# Nanobody design review: ketosteroid isomerase

The target is ketosteroid isomerase from Chitinophagaceae.

Target sequence: MENATKKTVESFLNALLNGDMETVAGLIHPDVKWTQPGNNRFSGIRNSAAEVFEMSAGWQAVSEGTFRLTGFSPIGVNGDEVACILHFKATSPGDGLDIDNIDVYSVRDNKIASAKIFSLDQQAEDSFWGN

Starting nanobody: EVQLVESGGGLVQAGGSLRLSCAASGFTISKKFTYWYRQAPGKEREWVAAIEVDGETEYADSVKGRFTISRDNSKNTVYLQMNSLKPEDTAVYYCNVLVIMPNGLGGLYWGQGTQVTVSS

Computed backbone of the complex, before any changes:
């Protein structure tokens, strides 16, 4: 259980780190629950993989294609959940974004079934993403 | 230029069958993630079935064993065969296709939906 859970999350994040978006898409459960924090255009709950993909396209549109994951480390595993620290950067627009998040993922059917995202600089994120 | 057109909906009695079609134009349906979603009045949209890049299929628990998703590349169409229909299957059914671009997720395309009504 916990080994398979951690392996699924690591595979998902490694694919994201390497820009392997086909693998990323295949590791997201179609019925995923994805919660973005804060008060910006991407904040709130998404209840399907389609909505998550729309958000991801939105991230690239706002960041002019420069938003990317630059690193991650698992912190801990509890049952079907994994907590990770993630490092993100964007070099555009303006001064860009350089932030860390804590993400808690759950796994079902060897896919990401939920994600709860905690920003370590919510004000910077809200300002960068806008409304 | 890119379009998805759902068809095959209608009124059917409980226990009956329908086959929905999702015909793509402006791109090829082969080796794409394709999803069926449905939305009943006053409810959130819910996922029904998926066919992945490699042809693997996934189903929501509420439809597993009754619905079958398939892809016919020669007709550029994805199908949802719905058997043993129940009144709770009544909804507008939407087809959704993810087109991945070299620099990230490129396009997420939706059809207009097709109504399925299952009478008791």
């Amino acid at each position: 259980m916990e080994n398979a859970t951690k392996k699924t999350v690591e595979s998902f994040l490694n694919a994201l780190l390497n820009g392997d978006m086909e693998t990323v898409a295949g590791l997201i459960h179609p019925d995923v629950k994805w919660t973005q924090p804060g008060n910006n255009r991407f904040s709130g709950i998404r209840n399907s993989a389609a909505e998550v993909f729309e958000m991801s396209a939105g991230w690239q549109a706002v960041s002019e294609g420069t938003f990317r994951l630059t690193g991650f480390s698992p912190i801990g595993v509890n049952g079907d959940e994994v907590a990770c620290i993630l490092h993100f950067k964007a070099t555009s627009p303006g001064d860009g974004l350089d932030i860390d998040n804590i993400d808690v993922y759950s796994v079902r059917d060897n896919k990401i079934a939920s994600a709860k995202i905690f920003s370590l600089d919510q004000q910077a994120e809200d300002s960068f993403w806008g409304n | 230029e890119v379009q998805l057109v759902e068809s095959g909906g209608g009124l059917v009695q409980a226990g009956g069958s329908l086959r929905l079609s999702c015909a793509a134009s402006g791109f090829t349906i082969s080796k794409k993630f394709t999803y069926w979603y449905r939305q009943a009045p006053g409810k959130e949209r819910e996922w029904v079935a998926a066919i992945e890049v490699d042809g693997e299929t996934e189903y929501a628990d509420s439809v597993k064993g009754r619905f079958t998703i398939s892809r016919d590349n020669s007709k550029n169409t994805v199908y949802l065969q719905m058997n043993s229909l129940k009144p709770e299957d009544t909804a507008v059914y939407y087809c959704n296709v993810l087109v991945i671009m070299p620099n990230g997720l490129g396009g997420l395309y939706w059809g207009q939906g097709t109504q399925v009504t299952v009478s008791s």

All structures and binding changes here are computational predictions, not measurements.

## 1. E52F

The binder's E52, in CDR2, forms a salt bridge with target K111. Modeling suggests that with E52F the binder loses much of its affinity. No reliable bound pose emerges, probably because phenylalanine cannot pair with the lysine's charge. The starting design stays.

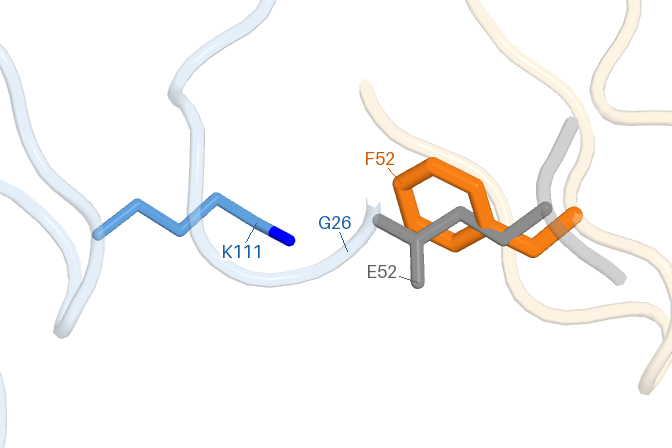
E52F laid onto the earlier pose, with the old side chain gray, the new one orange, and target G26 and K111 blue. In every panel, a dashed line is a polar contact in that particular model; the description keeps to bonds found in a majority of the models.

## 2. L108Q

In CDR3, L108 rests against target A50, F53 and E54. Our model suggests that L108Q greatly enhances recognition of the target. Glutamine still touches A50 and F53 and adds a hydrogen bond to the A50 backbone, which plausibly outweighs the loss of one between binder W110 and target E54. This mutant becomes the best design so far.

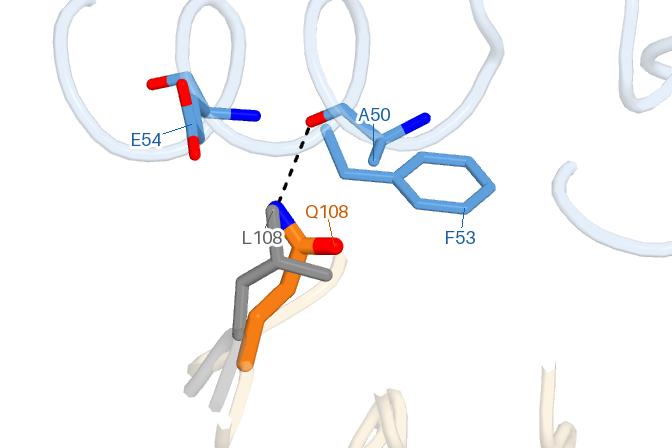
L108Q beside target A50, F53 and E54.

## 3. E52S

This swap puts serine in place of the glutamate that pairs with target K111. The predicted affinity with E52S falls far below that of the best design so far, and the binder cannot be placed with confidence. Since a small polar residue fails as the bulky ring does, the missing charge is the likely cause. E52 stays.

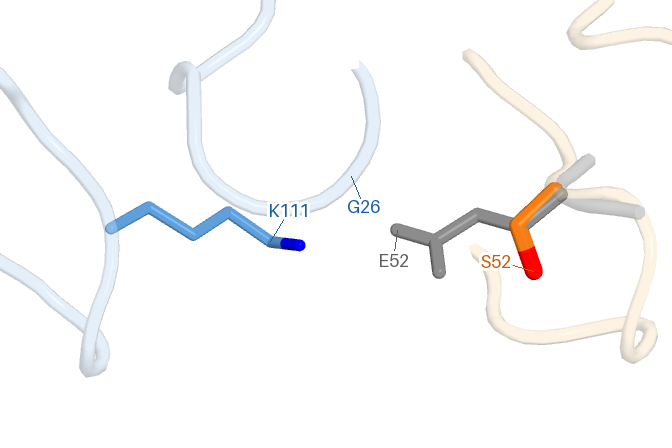
E52S near target G26 and K111.

## 4. Y35Q

Y35 of CDR1 lies against target P30 and F53. Modeling suggests that Y35Q costs the binder a great deal of affinity. The complex becomes uncertain, perhaps because a flexible amide cannot replace the flat surface that tyrosine offers these two rings. Y35 is kept.

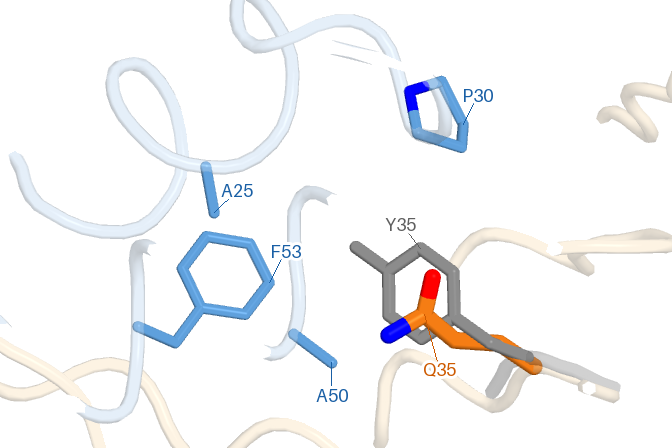
Y35Q laid onto the earlier pose, with target A25, P30, A50 and F53.

## 5. Q108F

The binder's Q108 touches target A50 and F53 and hydrogen-bonds to the A50 backbone. Our model suggests that Q108F severely hinders recognition. It yields no dependable pose, but phenylalanine adds bulk and cannot make that bond, which fits a preference for the amide here. Q108 remains.

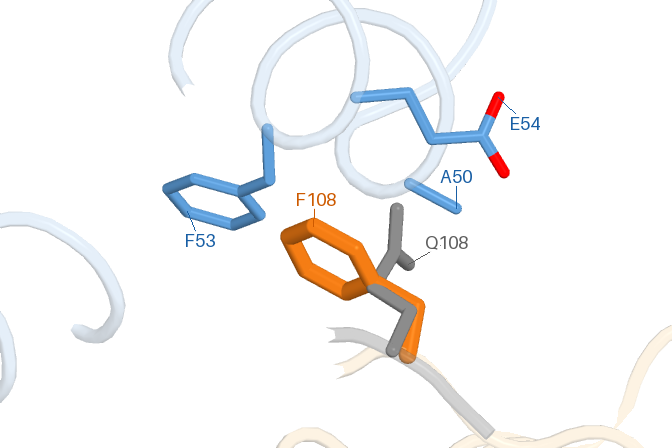
Q108F with target A50, F53 and E54.

## 6. L98F

L98, in CDR3, contacts target F53. The computed affinity with L98F trails that of the best design so far by a wide margin. No convincing complex forms. Two aromatic rings can pack well, but the larger side chain may lack room here, and the swap is dropped.

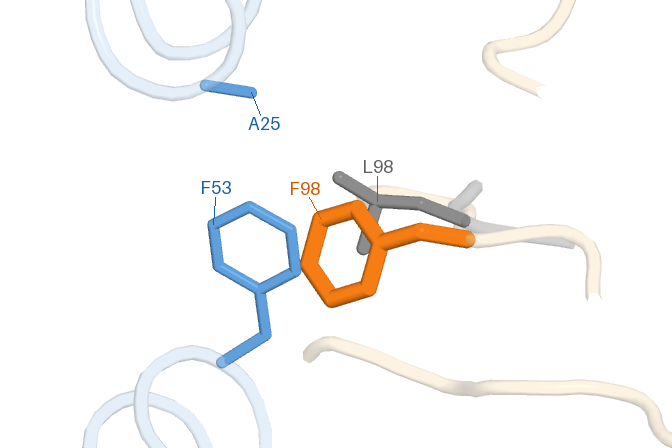
L98F beside target A25 and F53.

## 7. I100L

CDR3's I100 sits against target M21 and E22. Modeling suggests that the binder loses affinity with I100L. Leucine touches the same residues, so the contacts do not explain the loss; isoleucine's branching near the backbone may suit the loop better. I100 stays.

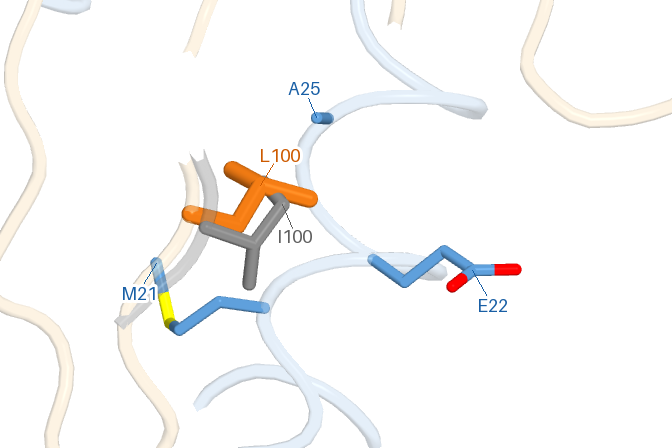
I100L with target M21, E22 and A25.

## 8. L98V

This mutant shortens the binder's leucine that meets target F53. Our model suggests that L98V strongly impairs recognition. The binding pose is left in doubt. Valine is also hydrophobic, but its reach and branching may fit the site poorly, so leucine is retained.

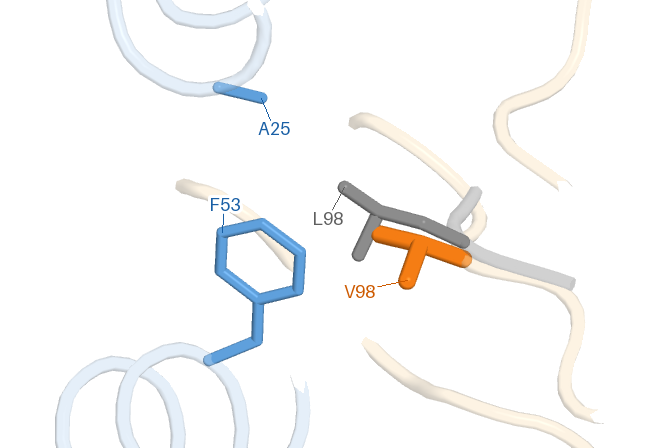
L98V near target A25 and F53.

## 9. F33H

In CDR1, F33 covers target E22, A25 and G26. The affinity predicted for F33H lies far below that of the best design so far, with no trustworthy pose. The small A25 and G26 leave a flat patch of helix that probably suits a nonpolar ring better than histidine. F33 is kept.

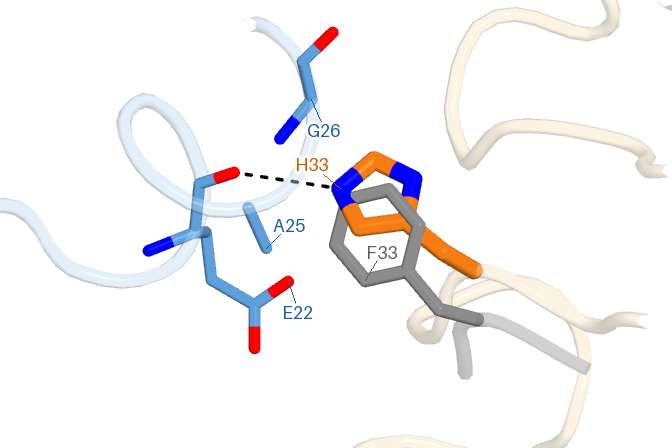
F33H with target E22, A25 and G26.

## 10. L98I

Here the binder's L98, which touches target F53, becomes its isomer isoleucine. Modeling suggests a large loss of affinity with L98I, and the binder finds no reliable placement. Size and hydrophobicity barely change, which points to side-chain shape as the cause. L98 stays.

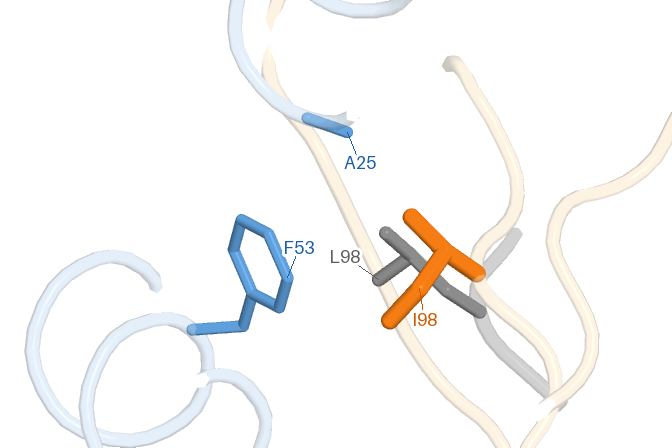
L98I beside target A25 and F53.

## 11. I100W

This swap puts tryptophan where the binder's I100 meets target M21 and E22. Our model suggests that I100W greatly hinders recognition. No credible pose results, possibly because the indole is too large. Together with I100L, this implies a close fit to isoleucine, which is retained.

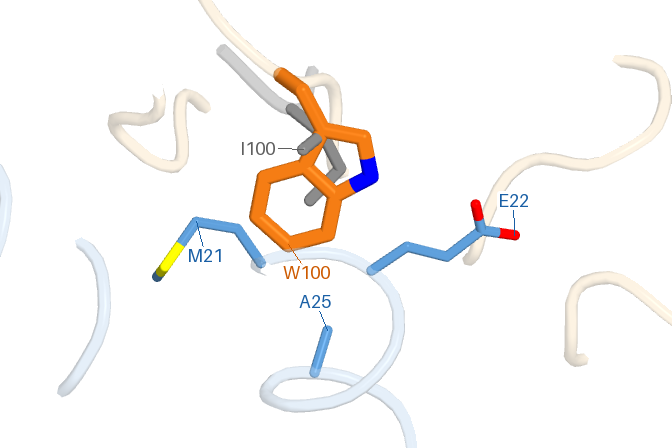
I100W near target M21, E22 and A25.

## 12. L105Q

L105 of CDR3 contacts target M21, A25 and F53. The expected affinity with L105Q falls far short of that of the best design so far. The bound arrangement is uncertain, but a polar amide is probably a poor partner for this nonpolar patch. The swap is set aside.

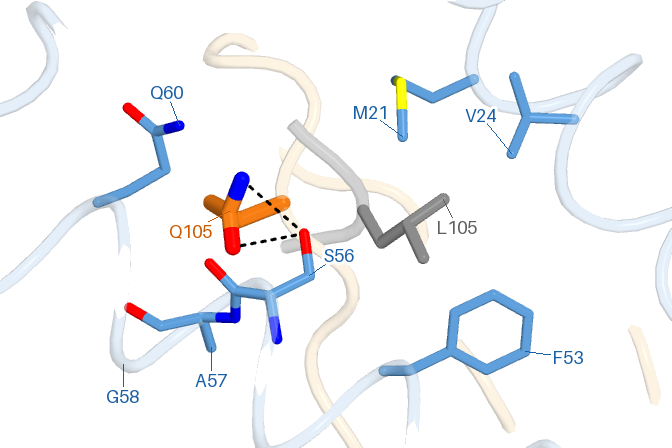
L105Q with target residues including M21, F53 and S56.

## 13. E58M

The binder's E58, in CDR2, leans on target K111 without forming a salt bridge. Modeling suggests that with E58M the binder gains affinity. Methionine keeps that contact and also reaches H29 and P30 in a target loop. Its flexible, nonpolar chain likely adds useful packing while binder E52 still pairs with the lysine. M58 joins Q108 in the best design so far.

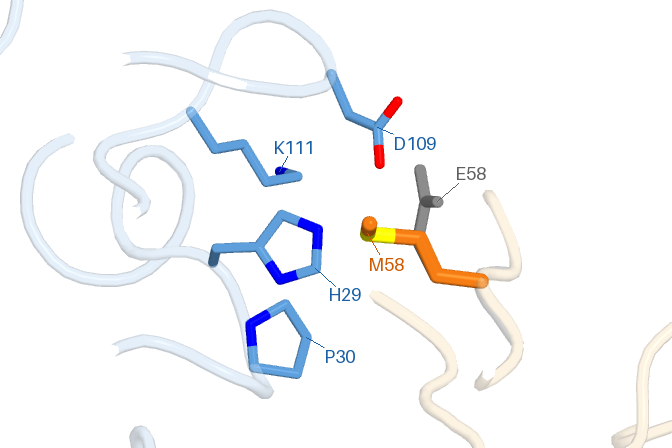
E58M with target H29, P30, D109 and K111.

## 14. F33H

With M58 in place, the binder's F33 still covers target E22, A25 and G26. Our model suggests that F33H sharply weakens recognition in this setting too. Histidine touches A25 and G26 and hydrogen-bonds to the E22 backbone, but binder Y35 loses contact with target F53, and binder V53 with target E22. The new bond apparently cannot repay the disturbed packing, and F33 stays.

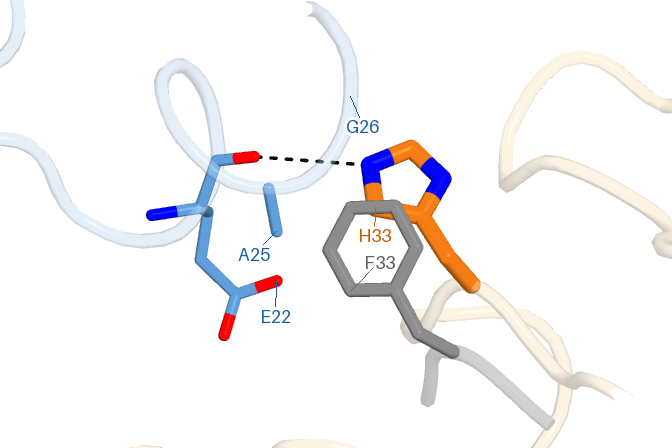
F33H beside target E22, A25 and G26.

## 15. L105Q

In the M58 design, binder L105 touches target M21, F53 and S56. The modeled affinity with L105Q is again far below that of the best design so far. Glutamine makes no lasting contact with the target, perhaps because its amide favors water over this largely hydrophobic surface. L105 is kept.

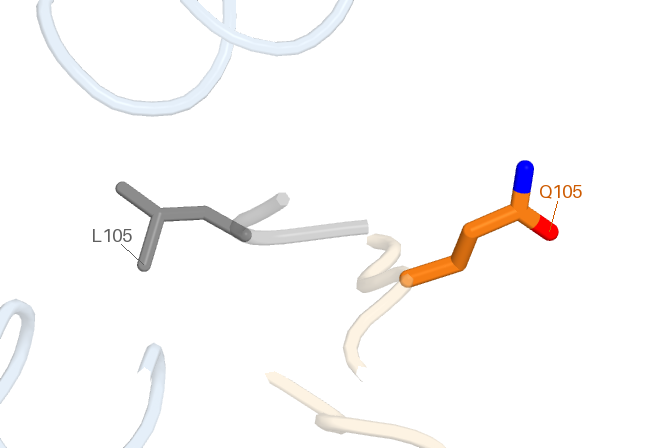
L105Q, with the old binder laid onto the new pose.

## 16. G106F

G106, in CDR3, only grazes target A57. Modeling suggests that G106F raises the binder's affinity. The new ring settles against target M21, A25, F53 and S56, while the neighboring L105 now rests on target Q60. Phenylalanine appears to take over the hydrophobic patch, burying surface that glycine cannot reach. This mutant becomes the best design so far.

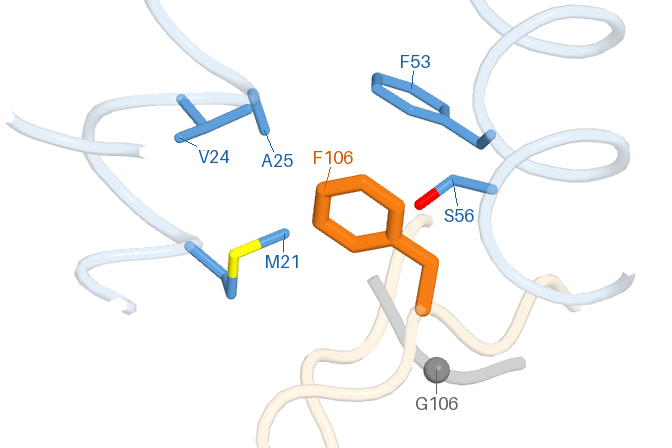
G106F with target M21, V24, A25, F53 and S56.

## 17. L98A

The binder's L98 now shares target F53 with the newly added F106. Our model suggests that L98A hinders recognition. Alanine still touches F53, and the binder's own A50 gains a contact with target P30, but a methyl group probably fills the space less well. The loss is milder than with the other swaps here, though those were made without F106. L98 remains.

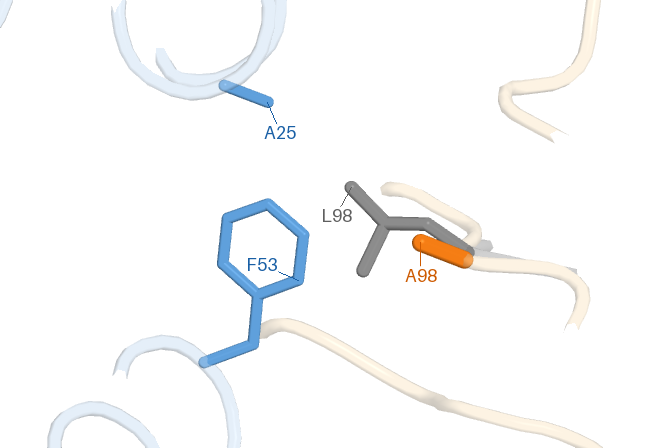
L98A near target A25 and F53.

## 18. Y35W

This swap enlarges the CDR1 ring that lies against target P30 and F53. The predicted affinity with Y35W trails that of the best design so far. Tryptophan keeps both partners, so the contacts leave the loss unexplained. Taken with Y35Q, it suggests that the site prefers a ring of tyrosine's size, and Y35 stays.

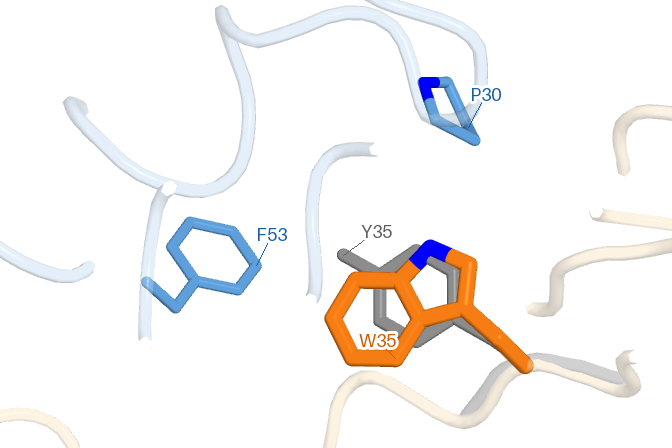
Y35W beside target P30 and F53.

## The resulting design

The best design overall carries E58M, G106F and L108Q. It is predicted to bind far better than the starting nanobody, and its interface is modeled with confidence.

Final nanobody: EVQLVESGGGLVQAGGSLRLSCAASGFTISKKFTYWYRQAPGKEREWVAAIEVDGETMYADSVKGRFTISRDNSKNTVYLQMNSLKPEDTAVYYCNVLVIMPNGLFGQYWGQGTQVTVSS

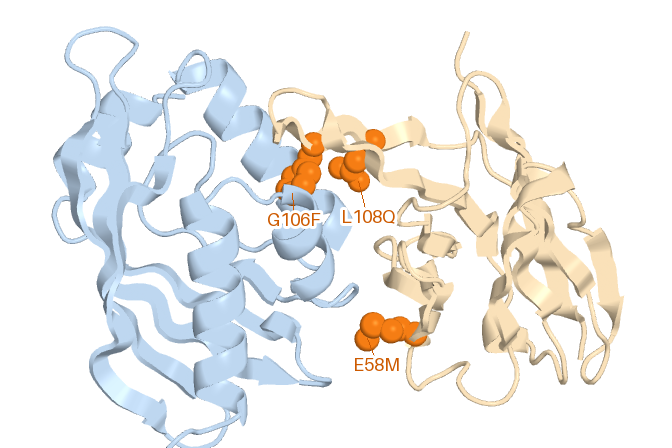
The whole final complex, with the target pale blue, the binder pale orange, and side chains that differ from the start as orange spheres.

## What this target wants from a binder

The predictions favor closely fitted hydrophobic cover over target M21, A25, P30 and F53. On the binder, that means phenylalanine at 33 and 106, tyrosine at 35, leucine at 98, isoleucine at 100, and methionine at 58 to reach the target's H29 and P30. Leucine is also preferred to glutamine at 105, although that comparison predates F106.

Two polar interactions are favored alongside this packing: the salt bridge from binder E52 to target K111, and the hydrogen bond from binder Q108 to the backbone of target A50. Framework residues Y37, W47 and W110 also contact the target, but no mutant tests them.

The predictions argue against removing the charge at 52, putting phenylalanine at 108, or making 33, 35 or 105 more polar. They also discourage larger side chains at 35, 98 and 100, and smaller ones at 98. Even exchanging leucine and isoleucine at 98 or 100 lowers the predicted affinity, so shape appears to matter there as well as hydrophobicity.